# A nanobody against the helical face of a SocA family protein

A phenylalanine presents its ring from one of the helices of the target, a SocA family protein from Weeksellaceae. Near it lie a tyrosine, a valine and a pair of lysines, with a polar loop to one side. The binder is a nanobody. Every structure and binding effect described here is a model prediction, and none is an experimental finding.

Target sequence: MTKQEQIDKLGNTIIYLADRMENLSKTKLLKLIYLLDEYAVKKFGIPFFGFNYEVWRLGPVCQEVFAELNAEEEELTFLDRFITLDRQDNTTYIKSKGEFNDDEFSTNDLKLLEEVTASFKNATANQLIDITHQKGSLWYNVALKNDLLEPFDKKFKNTSNHEIQFEELIKQDQVKANLYHDYKEFTTFTKAF

Starting nanobody: QVQLVETGGGLVQPGGSLRLSCAASGFNFIISNMGWARQVPGKGLEWVSYIEPIGLAYYQDSVKGRFTISRDNAKSTVYLQMNSLKPEDTAVYYCATTRSYTWDLGDFSSWGQGTQVTVSS

Computed backbone of the complex, before any changes:
């Protein structure tokens, strides 16, 4: 998947979610993006977007998407043609700018997007953070291994450079492990994130 | 305050079908992992099936292809469709919930009262 195809998939995913979820917050969106990738690897052995995620206090985060959504005064860059930001008091909400286009979505992608949307339509950002923090999750295991649980709990740290490794979800499933390995070899030459 | 109430058990002939239901209340169902375990006479408690919030399902090898777990988040209900039942499926079936990725029986935090399934000619 090229960088432009990856951006188009992300932008249209956000349109889909924003049109079907009331009050889609920036934090809720960031967790849904991660969960789409995690669930795609678990279910199919191939990620939904294929982003890299760092272990942060409030769950896994793709830094590039976070930076885009947190630009202070500047208009959006790579997401500008898909969404706008609606800043309210303490929360930033995501609004769609157009209609969902499925050109970059497989049949499996559309089914997963529908399932995630239905399951988490009314979930809060904190509830999604709790899912990512479950004992034994990828986030939890990386945070435990790197002594991040206490600093995060006491709020001495909010971020880290430690990354999620999705192959840990599927290493016991040889078919999915091979699919994920082939995906990663292919994407070494094609994507920018 | 967590409540899990199983229904749908009964007596059935080998090869028959049953559908178990588990009505849940008192906790955040939509983010919870849900499962079924069974107490087989003369054996210990064993897990049967497990389902994540988005519907991703897992099965013990002995029931794969015969049992289907599902959930209805709007109704806070989990189902176990049991087809091609065998005498060795005779057990008390329990609904359970956990907030852990690990699927060991010790990781389930709350359990229902159970429903009896008997497979006999």
């Amino acid at each position: 998947m090229t960088k432009q195809e990856q951006i188009d998939k992300l932008g249209n995913t956000i349109i889909y979610l924003a049109d079907r979820m009331e009050n889609l917050s920036k934090t809720k969106l960031l967790k849904l993006i991660y969960l789409l990738d995690e669930y795609a690897v678990k279910k199919f052995g191939i990620p939904f977007f294929g982003f890299n995620y760092e272990v942060w206090r409030l769950g896994p985060v793709c830094q590039e998407v976070f930076a885009e959504l947190n630009a202070e005064e500047e208009e959006l860059t790579f997401l500008d043609r898909f969404i706008t930001l609606d800043r309210q008091d303490n929360t930033t909400y995501i609004k769609s700018k157009g209609e969902f286009n499925d050109d970059e979505f497989s049949t499996n992608d559309l089914k997963l997007l529908e399932e995630v949307t239905a399951s988490f339509k009314n979930a809060t950002a904190n509830q999604l953070i709790d899912i990512t923090h479950q004992k034994g999750s990828l986030w939890y295991n990386v945070a435990l291994k790197n002594d991040l649980l206490e600093p995060f709990d006491k709020k001495f740290k909010n971020t880290s450079n430690h990354e999620i490794q999705f192959e840990e979800l599927i290493k016991q499933d040889q078919v999915k492990a091979n699919l994920y390995h082939d995906y990663k070899e292919f994407t070494t030459f094609t994507k920018a994130f | 305050q967590v409540q899990l109430v199983e229904t749908g058990g009964g007596l059935v002939q080998p090869g028959g079908s049953l559908r178990l239901s588990c009505a849940a209340s008192g906790f955040n169902f939509i983010i919870s992992n849900m499962g079924w375990a069974r107490q087989v006479p003369g054996k210990g408690l064993e897990w049967v099936s497990y389902i994540e919030p988005i519907g991703l399902a897992y099965y013990q090898d002995s029931v794969k292809g015969r049992f289907t777990i599902s959930r209805d988040n709007a109704k806070s209900t989990v189902y176990l469709q049991m087809n091609s039942l065998k005498p060795e499926d005779t057990a008390v079936y329990y609904c359970a919930t956990t907030r852990s990725y690990t699927w060991d029986l010790g990781d389930f935090s709350s359990w229902g009262q159970g429903t009896q399934v008997t497979v006999s000619s």

Numbering runs sequentially along each chain, without an antibody scheme. At the start, the binder's CDR1 lies against the target's Ala123, Gln127 and Ile131. CDR2 covers the hydrophobic patch formed by the target's Tyr39, Val116 and Phe120 and reaches Lys42 and Lys43. CDR3 meets the target's Asp130, Leu169 and the loop from Lys135 to Ser137. Each trial alters the binder and is compared with the best design so far.

## CDR1 and CDR2 along the helices

Carrying asparagine in place of Ile54, the nanobody is probably a weaker binder than the starting design. Ile54 rests on the target's Tyr39, Val116 and Phe120, whereas the variant has no reliably modelled pose. A polar amide is likely a poor substitute for hydrocarbon on this greasy patch.

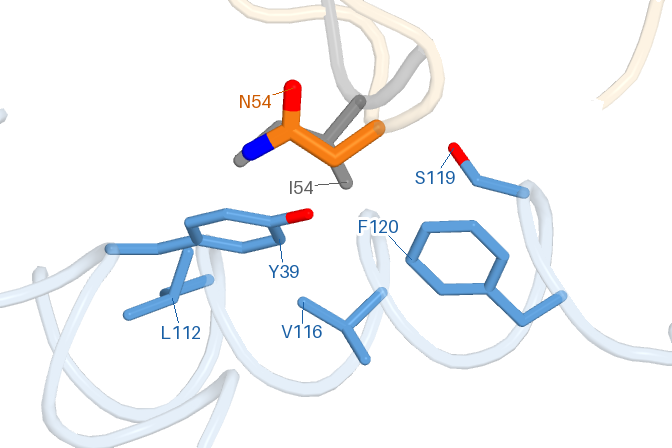
Asparagine in place of Ile54 near the target's Tyr39, Val116 and Phe120, with the old side chain gray, the new one orange and target residues blue. In every panel, a dashed line is a polar contact in that particular model; a bond that most other predictions lack is treated as absent in the text.

The next trial puts arginine in place of Ile30 and glycine in place of Asn33, and predicted binding drops. Ile30 lies against the target's Ala123 and Asn33 only grazes Gln134; after the changes, the binder's placement is uncertain. Either the long, charged arginine or the looser backbone at glycine could be responsible.

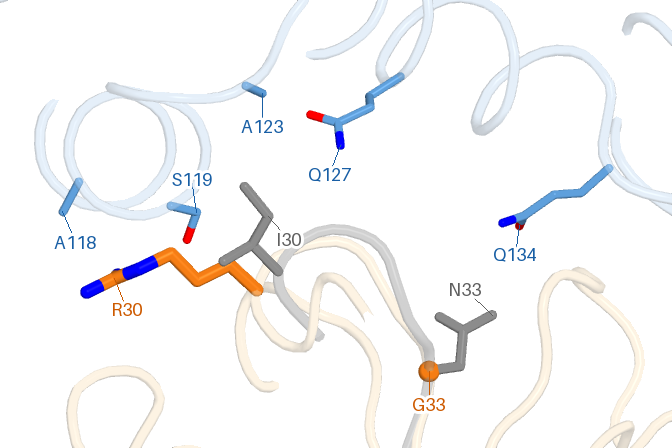
Arginine in place of Ile30 and glycine in place of Asn33, with the target's Ser119, Ala123, Gln127 and Gln134.

Per the model, threonine in place of Ser32 together with arginine in place of Glu52 probably impairs recognition of the target. Ser32 has no lasting contact, but Glu52 forms a salt bridge with the target's Lys42. No dependable pose emerges. Setting a positive charge opposite that lysine is the likelier cause, though the trial does not isolate it.

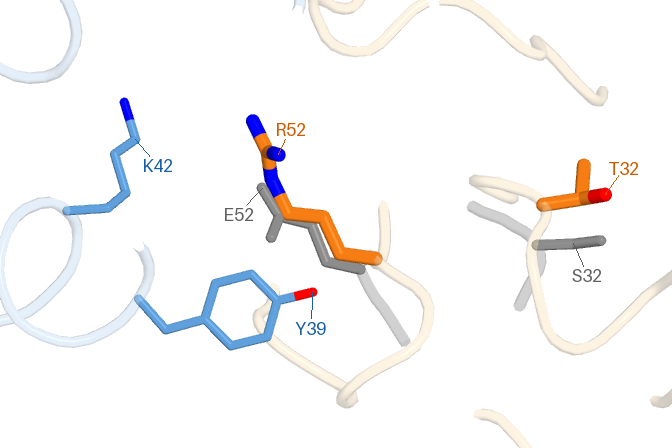
Arginine in place of Glu52 and threonine in place of Ser32, with the target's Tyr39 and Lys42.

## The CDR loops around the lysines and the hydrophobic patch

With glycine in place of Ser100, the nanobody is predicted to bind about as well as the best design so far. Serine brushes the target's Lys135, and glycine brushes both Gln134 and Lys135, so the hydroxyl seems to contribute little. The binder's Ile30 also reaches the target's Ser119, and Ile31 reaches Phe120, to no net benefit. The change is not kept.

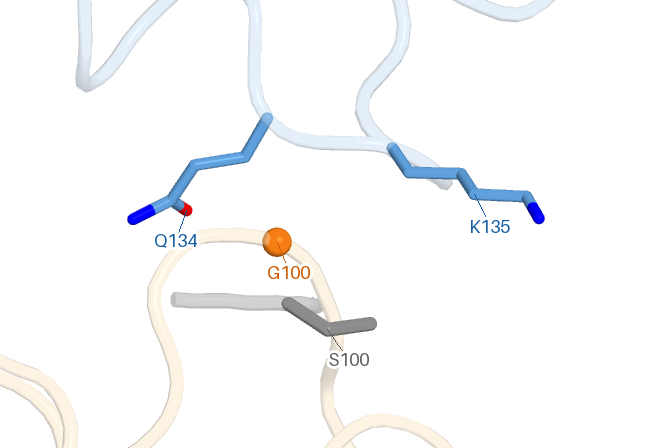
Glycine in place of Ser100, beside the target's Gln134 and Lys135.

Histidine goes in place of Ile31 and proline in place of Ile54, and binding falls, per the model. Ile31 sits against the target's Gln127 and Ile131, and Ile54 against the hydrophobic patch. The variant cannot be placed with confidence. Histidine is more polar, while proline shortens the reach and constrains the backbone, so either could spoil the fit.

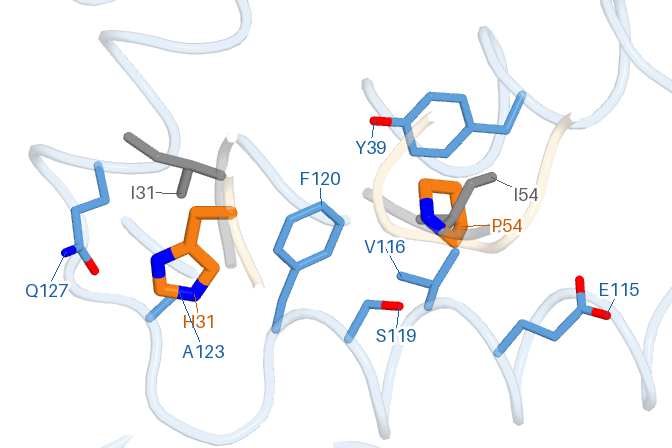
Histidine in place of Ile31 and proline in place of Ile54, with the target's Tyr39, Val116, Phe120 and Gln127.

The model suggests that arginine in place of Tyr58 leaves recognition intact. Tyrosine only skims the target's Lys42, and arginine finds no consistent partner. The position appears too peripheral for this swap to matter, and tyrosine stays.

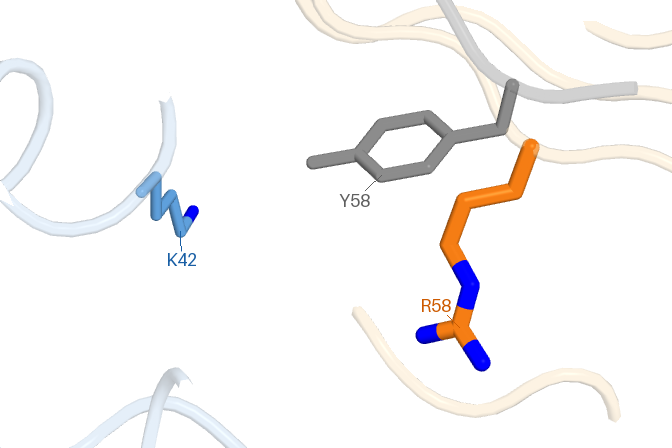
Arginine in place of Tyr58, near the target's Lys42.

Carrying aspartate in place of Tyr101, the nanobody is expected to bind more weakly. Tyr101 lies on the target's Gly136, Ser137 and Leu169, and its backbone hydrogen-bonds to that of Lys135. The variant has no trustworthy pose. Aspartate could in principle make the same backbone bond, which suggests that the broad ring is needed to seat this part of CDR3.

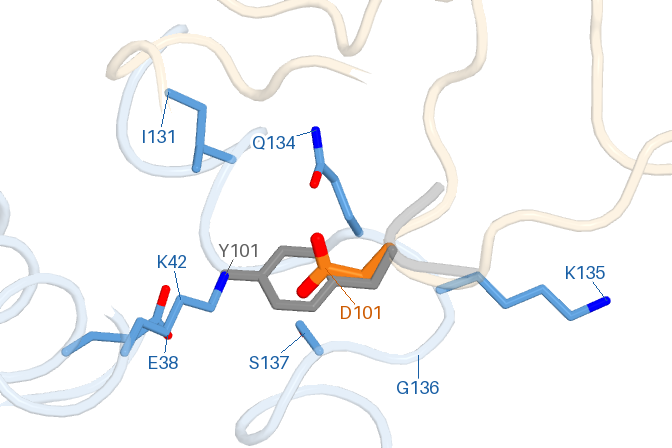
Aspartate in place of Tyr101, with the target's Glu38, Lys42, Lys135, Gly136 and Ser137.

A trial of arginine in place of Leu56 lowers predicted binding. Leucine nestles against the target's Lys42 and Lys43, whose long hydrocarbon stems can support a nonpolar neighbor. Arginine yields no well-defined complex, plausibly because their positive tips repel it.

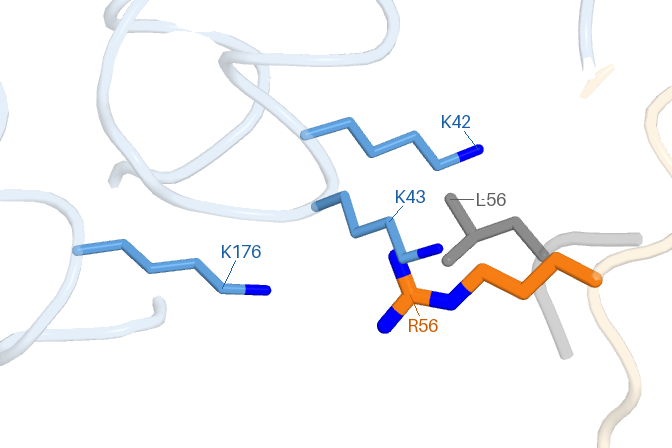
Arginine in place of Leu56, with the target's Lys42, Lys43 and Lys176.

Per the model, threonine in place of Ile31 with valine in place of Ile54 probably leaves recognition as it is. Thr31 retains the contacts with the target's Gln127 and Ile131. Val54 keeps Tyr39 and Val116, but exchanges Phe120 for Glu115. Both new residues branch at the beta carbon, as isoleucine does, which may preserve the fit. The starting design remains the best so far.

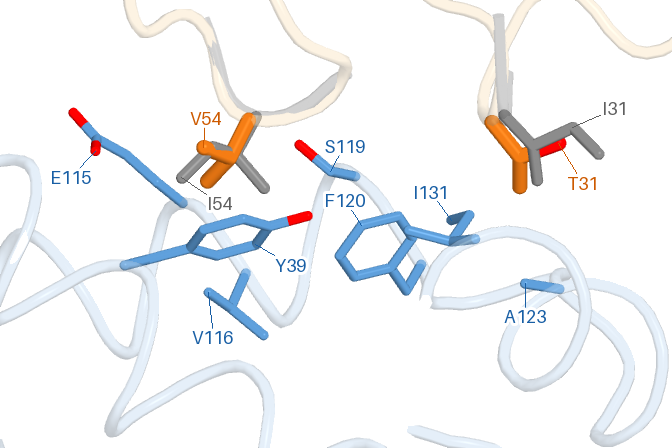
Valine in place of Ile54 and threonine in place of Ile31, with the target's Tyr39, Glu115, Val116, Phe120 and Ile131.

## CDR1 beside Ala123

With threonine in place of Ile30, the nanobody is probably a stronger binder than the best design so far. Isoleucine leans on the target's Ala123, while threonine makes only a glancing contact with Ser119. Next door, the binder's Ile31 now meets the target's Phe120. A smaller, more polar residue at this edge may let its neighbor settle onto the ring, although that same contact brings no gain in the Gly100 variant. Thr30 is carried forward.

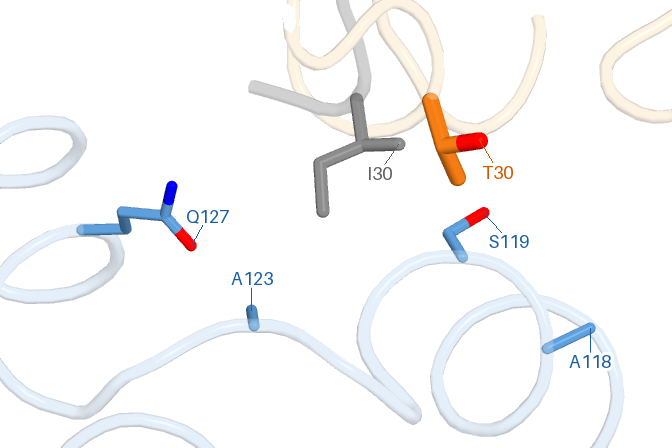
Threonine in place of Ile30, with the target's Ala118, Ser119, Ala123 and Gln127.

Proline goes in place of Asn28 and leucine in place of Ile31, and modelled binding rises. Position 28 just grazes the target's Gln127 either way. Leu31 keeps Phe120 and Gln127 and trades Ile131 for Ala123. Elsewhere, the binder's Ile54 picks up the target's Phe120, and Tyr101 gains Leu169 and a hydrogen bond to Lys42 while leaving Gln134. Proline may stiffen CDR1, or leucine may fit the surface better; the trial cannot separate them. Both are carried forward.

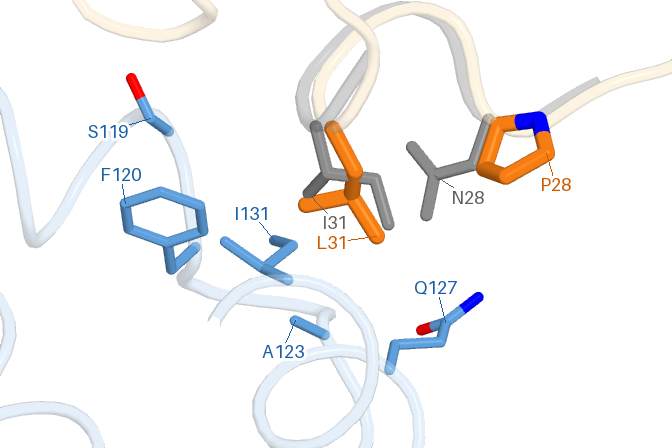
Leucine in place of Ile31 and proline in place of Asn28, with the target's Phe120, Ala123, Gln127 and Ile131.

## The CDR2 tip and the flanks of CDR3

According to the model, leucine in place of Ile54 probably impairs recognition. Both side chains touch the target's Tyr39, Glu115, Val116 and Phe120. However, the binder's Pro53 loses its backbone hydrogen bond to the target's Ser119 and its contact with Phe120, and Tyr101 loses its bond to Lys42. The binder's Leu31 gains the target's Ile131, and Asn33 and Tyr101 bond to Gln134, without making up the difference. Branching one carbon farther out seems to displace the loop.

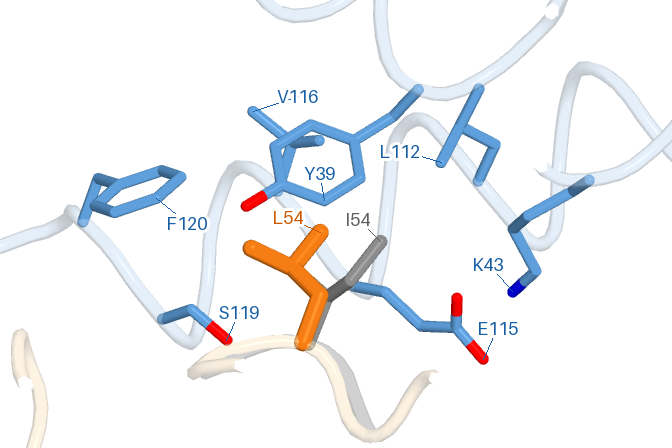
Leucine in place of Ile54, with the target's Tyr39, Glu115, Val116, Ser119 and Phe120.

Carrying aspartate in place of Arg99, the nanobody is predicted to bind more strongly than the best design so far. Arg99 pairs with the target's Asp130 in the starting design, but by this stage it only brushes Gln134 and Lys135, and aspartate does the same. The contacts do not explain the gain, though a negative charge may be more comfortable near Lys135. Asp99 is carried forward.

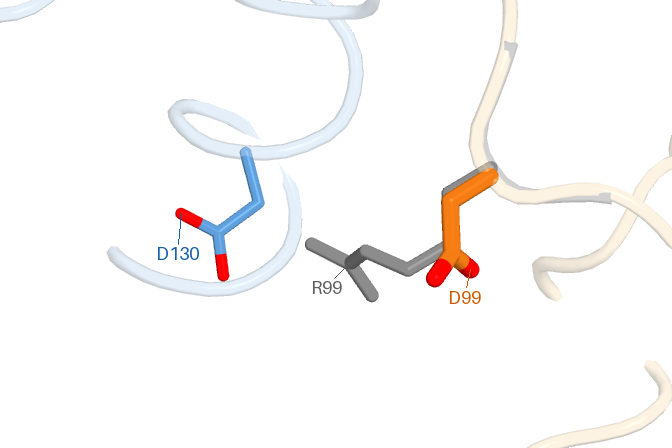
Aspartate in place of Arg99, shown with the target's Asp130.

Leucine in place of Ile54 is tried again, now alongside Asp99, and predicted binding drops sharply. Leucine keeps the target's Tyr39, Glu115 and Val116 but lets go of Phe120. The binder's Pro53 again loses both Ser119 and Phe120 on the target, supporting the idea that the shape of residue 54 positions its neighbor.

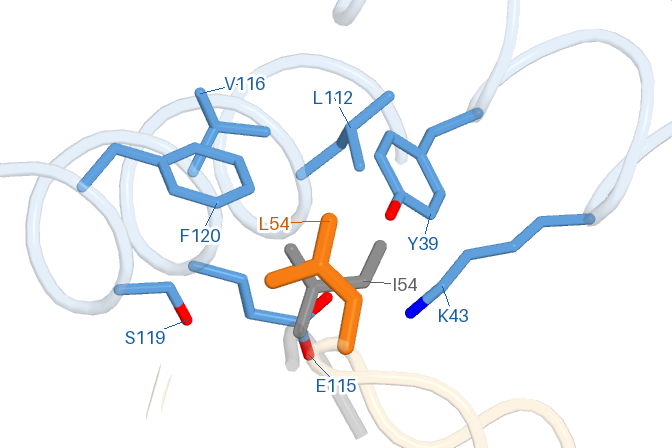
Leucine in place of Ile54 in the Asp99 design, with the target's Tyr39, Val116, Ser119 and Phe120.

Per the model, phenylalanine in place of Leu56 probably impairs recognition severely. The ring keeps the target's Lys42 and Lys43 and adds Tyr39 and Leu112, while the binder's Asp107 loses its salt bridge to the target's Lys135. The extra bulk may shift the whole nanobody, so that broader contact here costs an interaction in another loop.

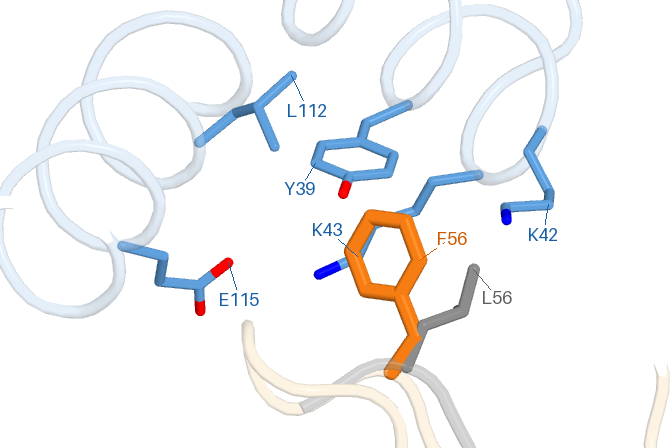
Phenylalanine in place of Leu56, with the target's Tyr39, Lys42, Lys43 and Leu112.

With leucine in place of Ile54 and glutamate in place of Gly106, the nanobody is probably a far weaker binder than the best design so far. Position 106 makes no stable contact before or after, and Leu54 touches the same residues as isoleucine. The binder's Asn33 and Tyr101 bond to the target's Gln134, and Thr102 meets Lys135. Yet Pro53 again parts from the target's Ser119 and Phe120, and Tyr101 leaves Glu38. Leucine alone gives a similarly large predicted loss, so glutamate need not be the cause.

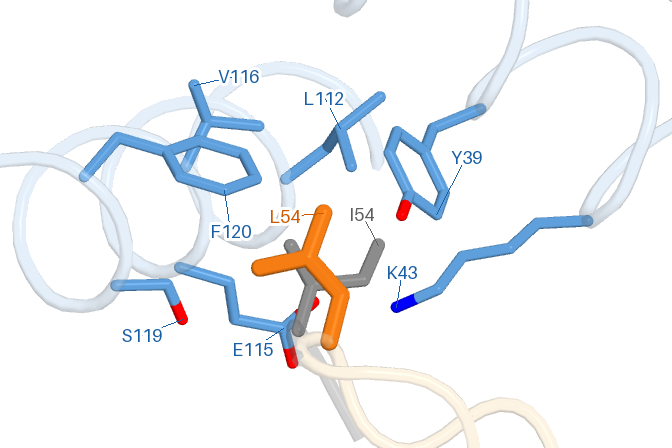
Leucine in place of Ile54, with the target's Tyr39, Leu112, Glu115, Val116, Ser119 and Phe120.

Leucine in place of Ile54 is combined with phenylalanine in place of Leu56, and binding falls steeply, per the model. Leu54 adds the target's Ser119 to its contacts, and Phe56 adds Tyr39. The binder's Asn33 and Tyr101 bond to the target's Gln134, while Pro53 loses Ser119 and Phe120, and Tyr101 loses Glu38. Each change is unfavorable alone, and neither rescues the other.

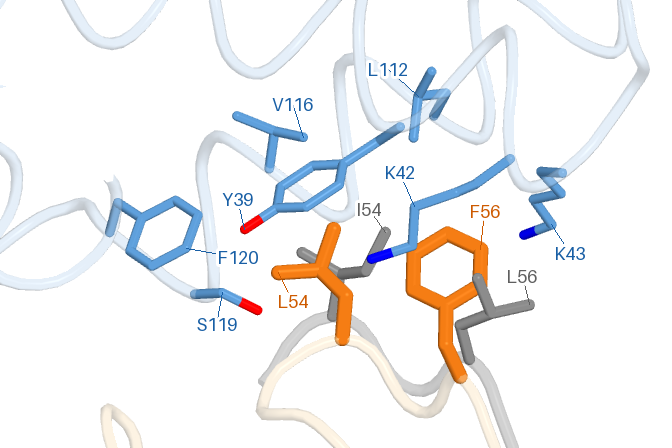
Leucine in place of Ile54 and phenylalanine in place of Leu56, with the target's Tyr39, Lys42, Lys43, Val116 and Phe120.

## The whole interface

The best design overall carries Pro28, Thr30, Leu31 and Asp99. It is predicted to bind far better than the starting nanobody, with moderate confidence in the modelled interface.

Final nanobody: QVQLVETGGGLVQPGGSLRLSCAASGFPFTLSNMGWARQVPGKGLEWVSYIEPIGLAYYQDSVKGRFTISRDNAKSTVYLQMNSLKPEDTAVYYCATTDSYTWDLGDFSSWGQGTQVTVSS

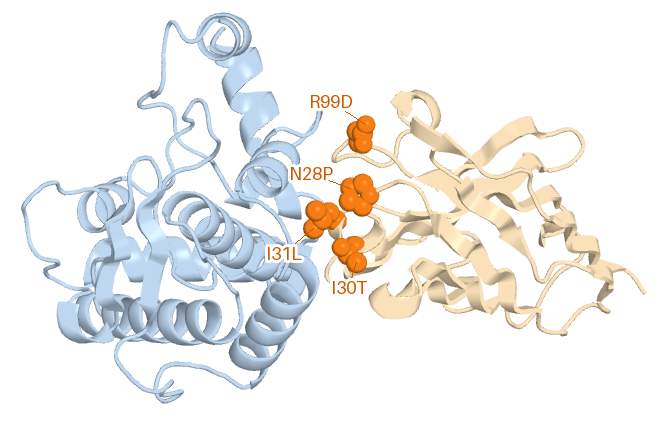
The whole final complex, with the target pale blue, the binder pale orange and the side chains that differ from the start as orange spheres.

The predictions favor a binder that surrounds the target's Phe120 with aliphatic side chains, supplied here by Leu31, Pro53 and Ile54. Position 54 suits a beta-branched hydrophobic residue that covers the target's Tyr39 and Val116 while leaving the Pro53 backbone bonded to Ser119. Isoleucine serves, and valine is tolerated in the one pairing tried.

At the target's Lys42 and Lys43, the predictions favor an acidic Glu52 and a moderately sized, nonpolar Leu56. In CDR3 they favor the aromatic Tyr101, which spans the target's Glu38, Leu169 and the loop from Gln134 to Ser137, hydrogen-bonding to Lys42 and to the Lys135 backbone. The binder's Asp107 pairs with that same Lys135. At the edges, a small polar residue is preferred at 30 and an acid at 99, while Pro28 is supported only together with Leu31.

The predictions argue against asparagine or leucine at 54, arginine or phenylalanine at 56, aspartate at 101 and, less directly, a positive charge at 52. They also warn against added contacts that come at the cost of the binder's hold on the target's Ser119, Phe120 or Lys135.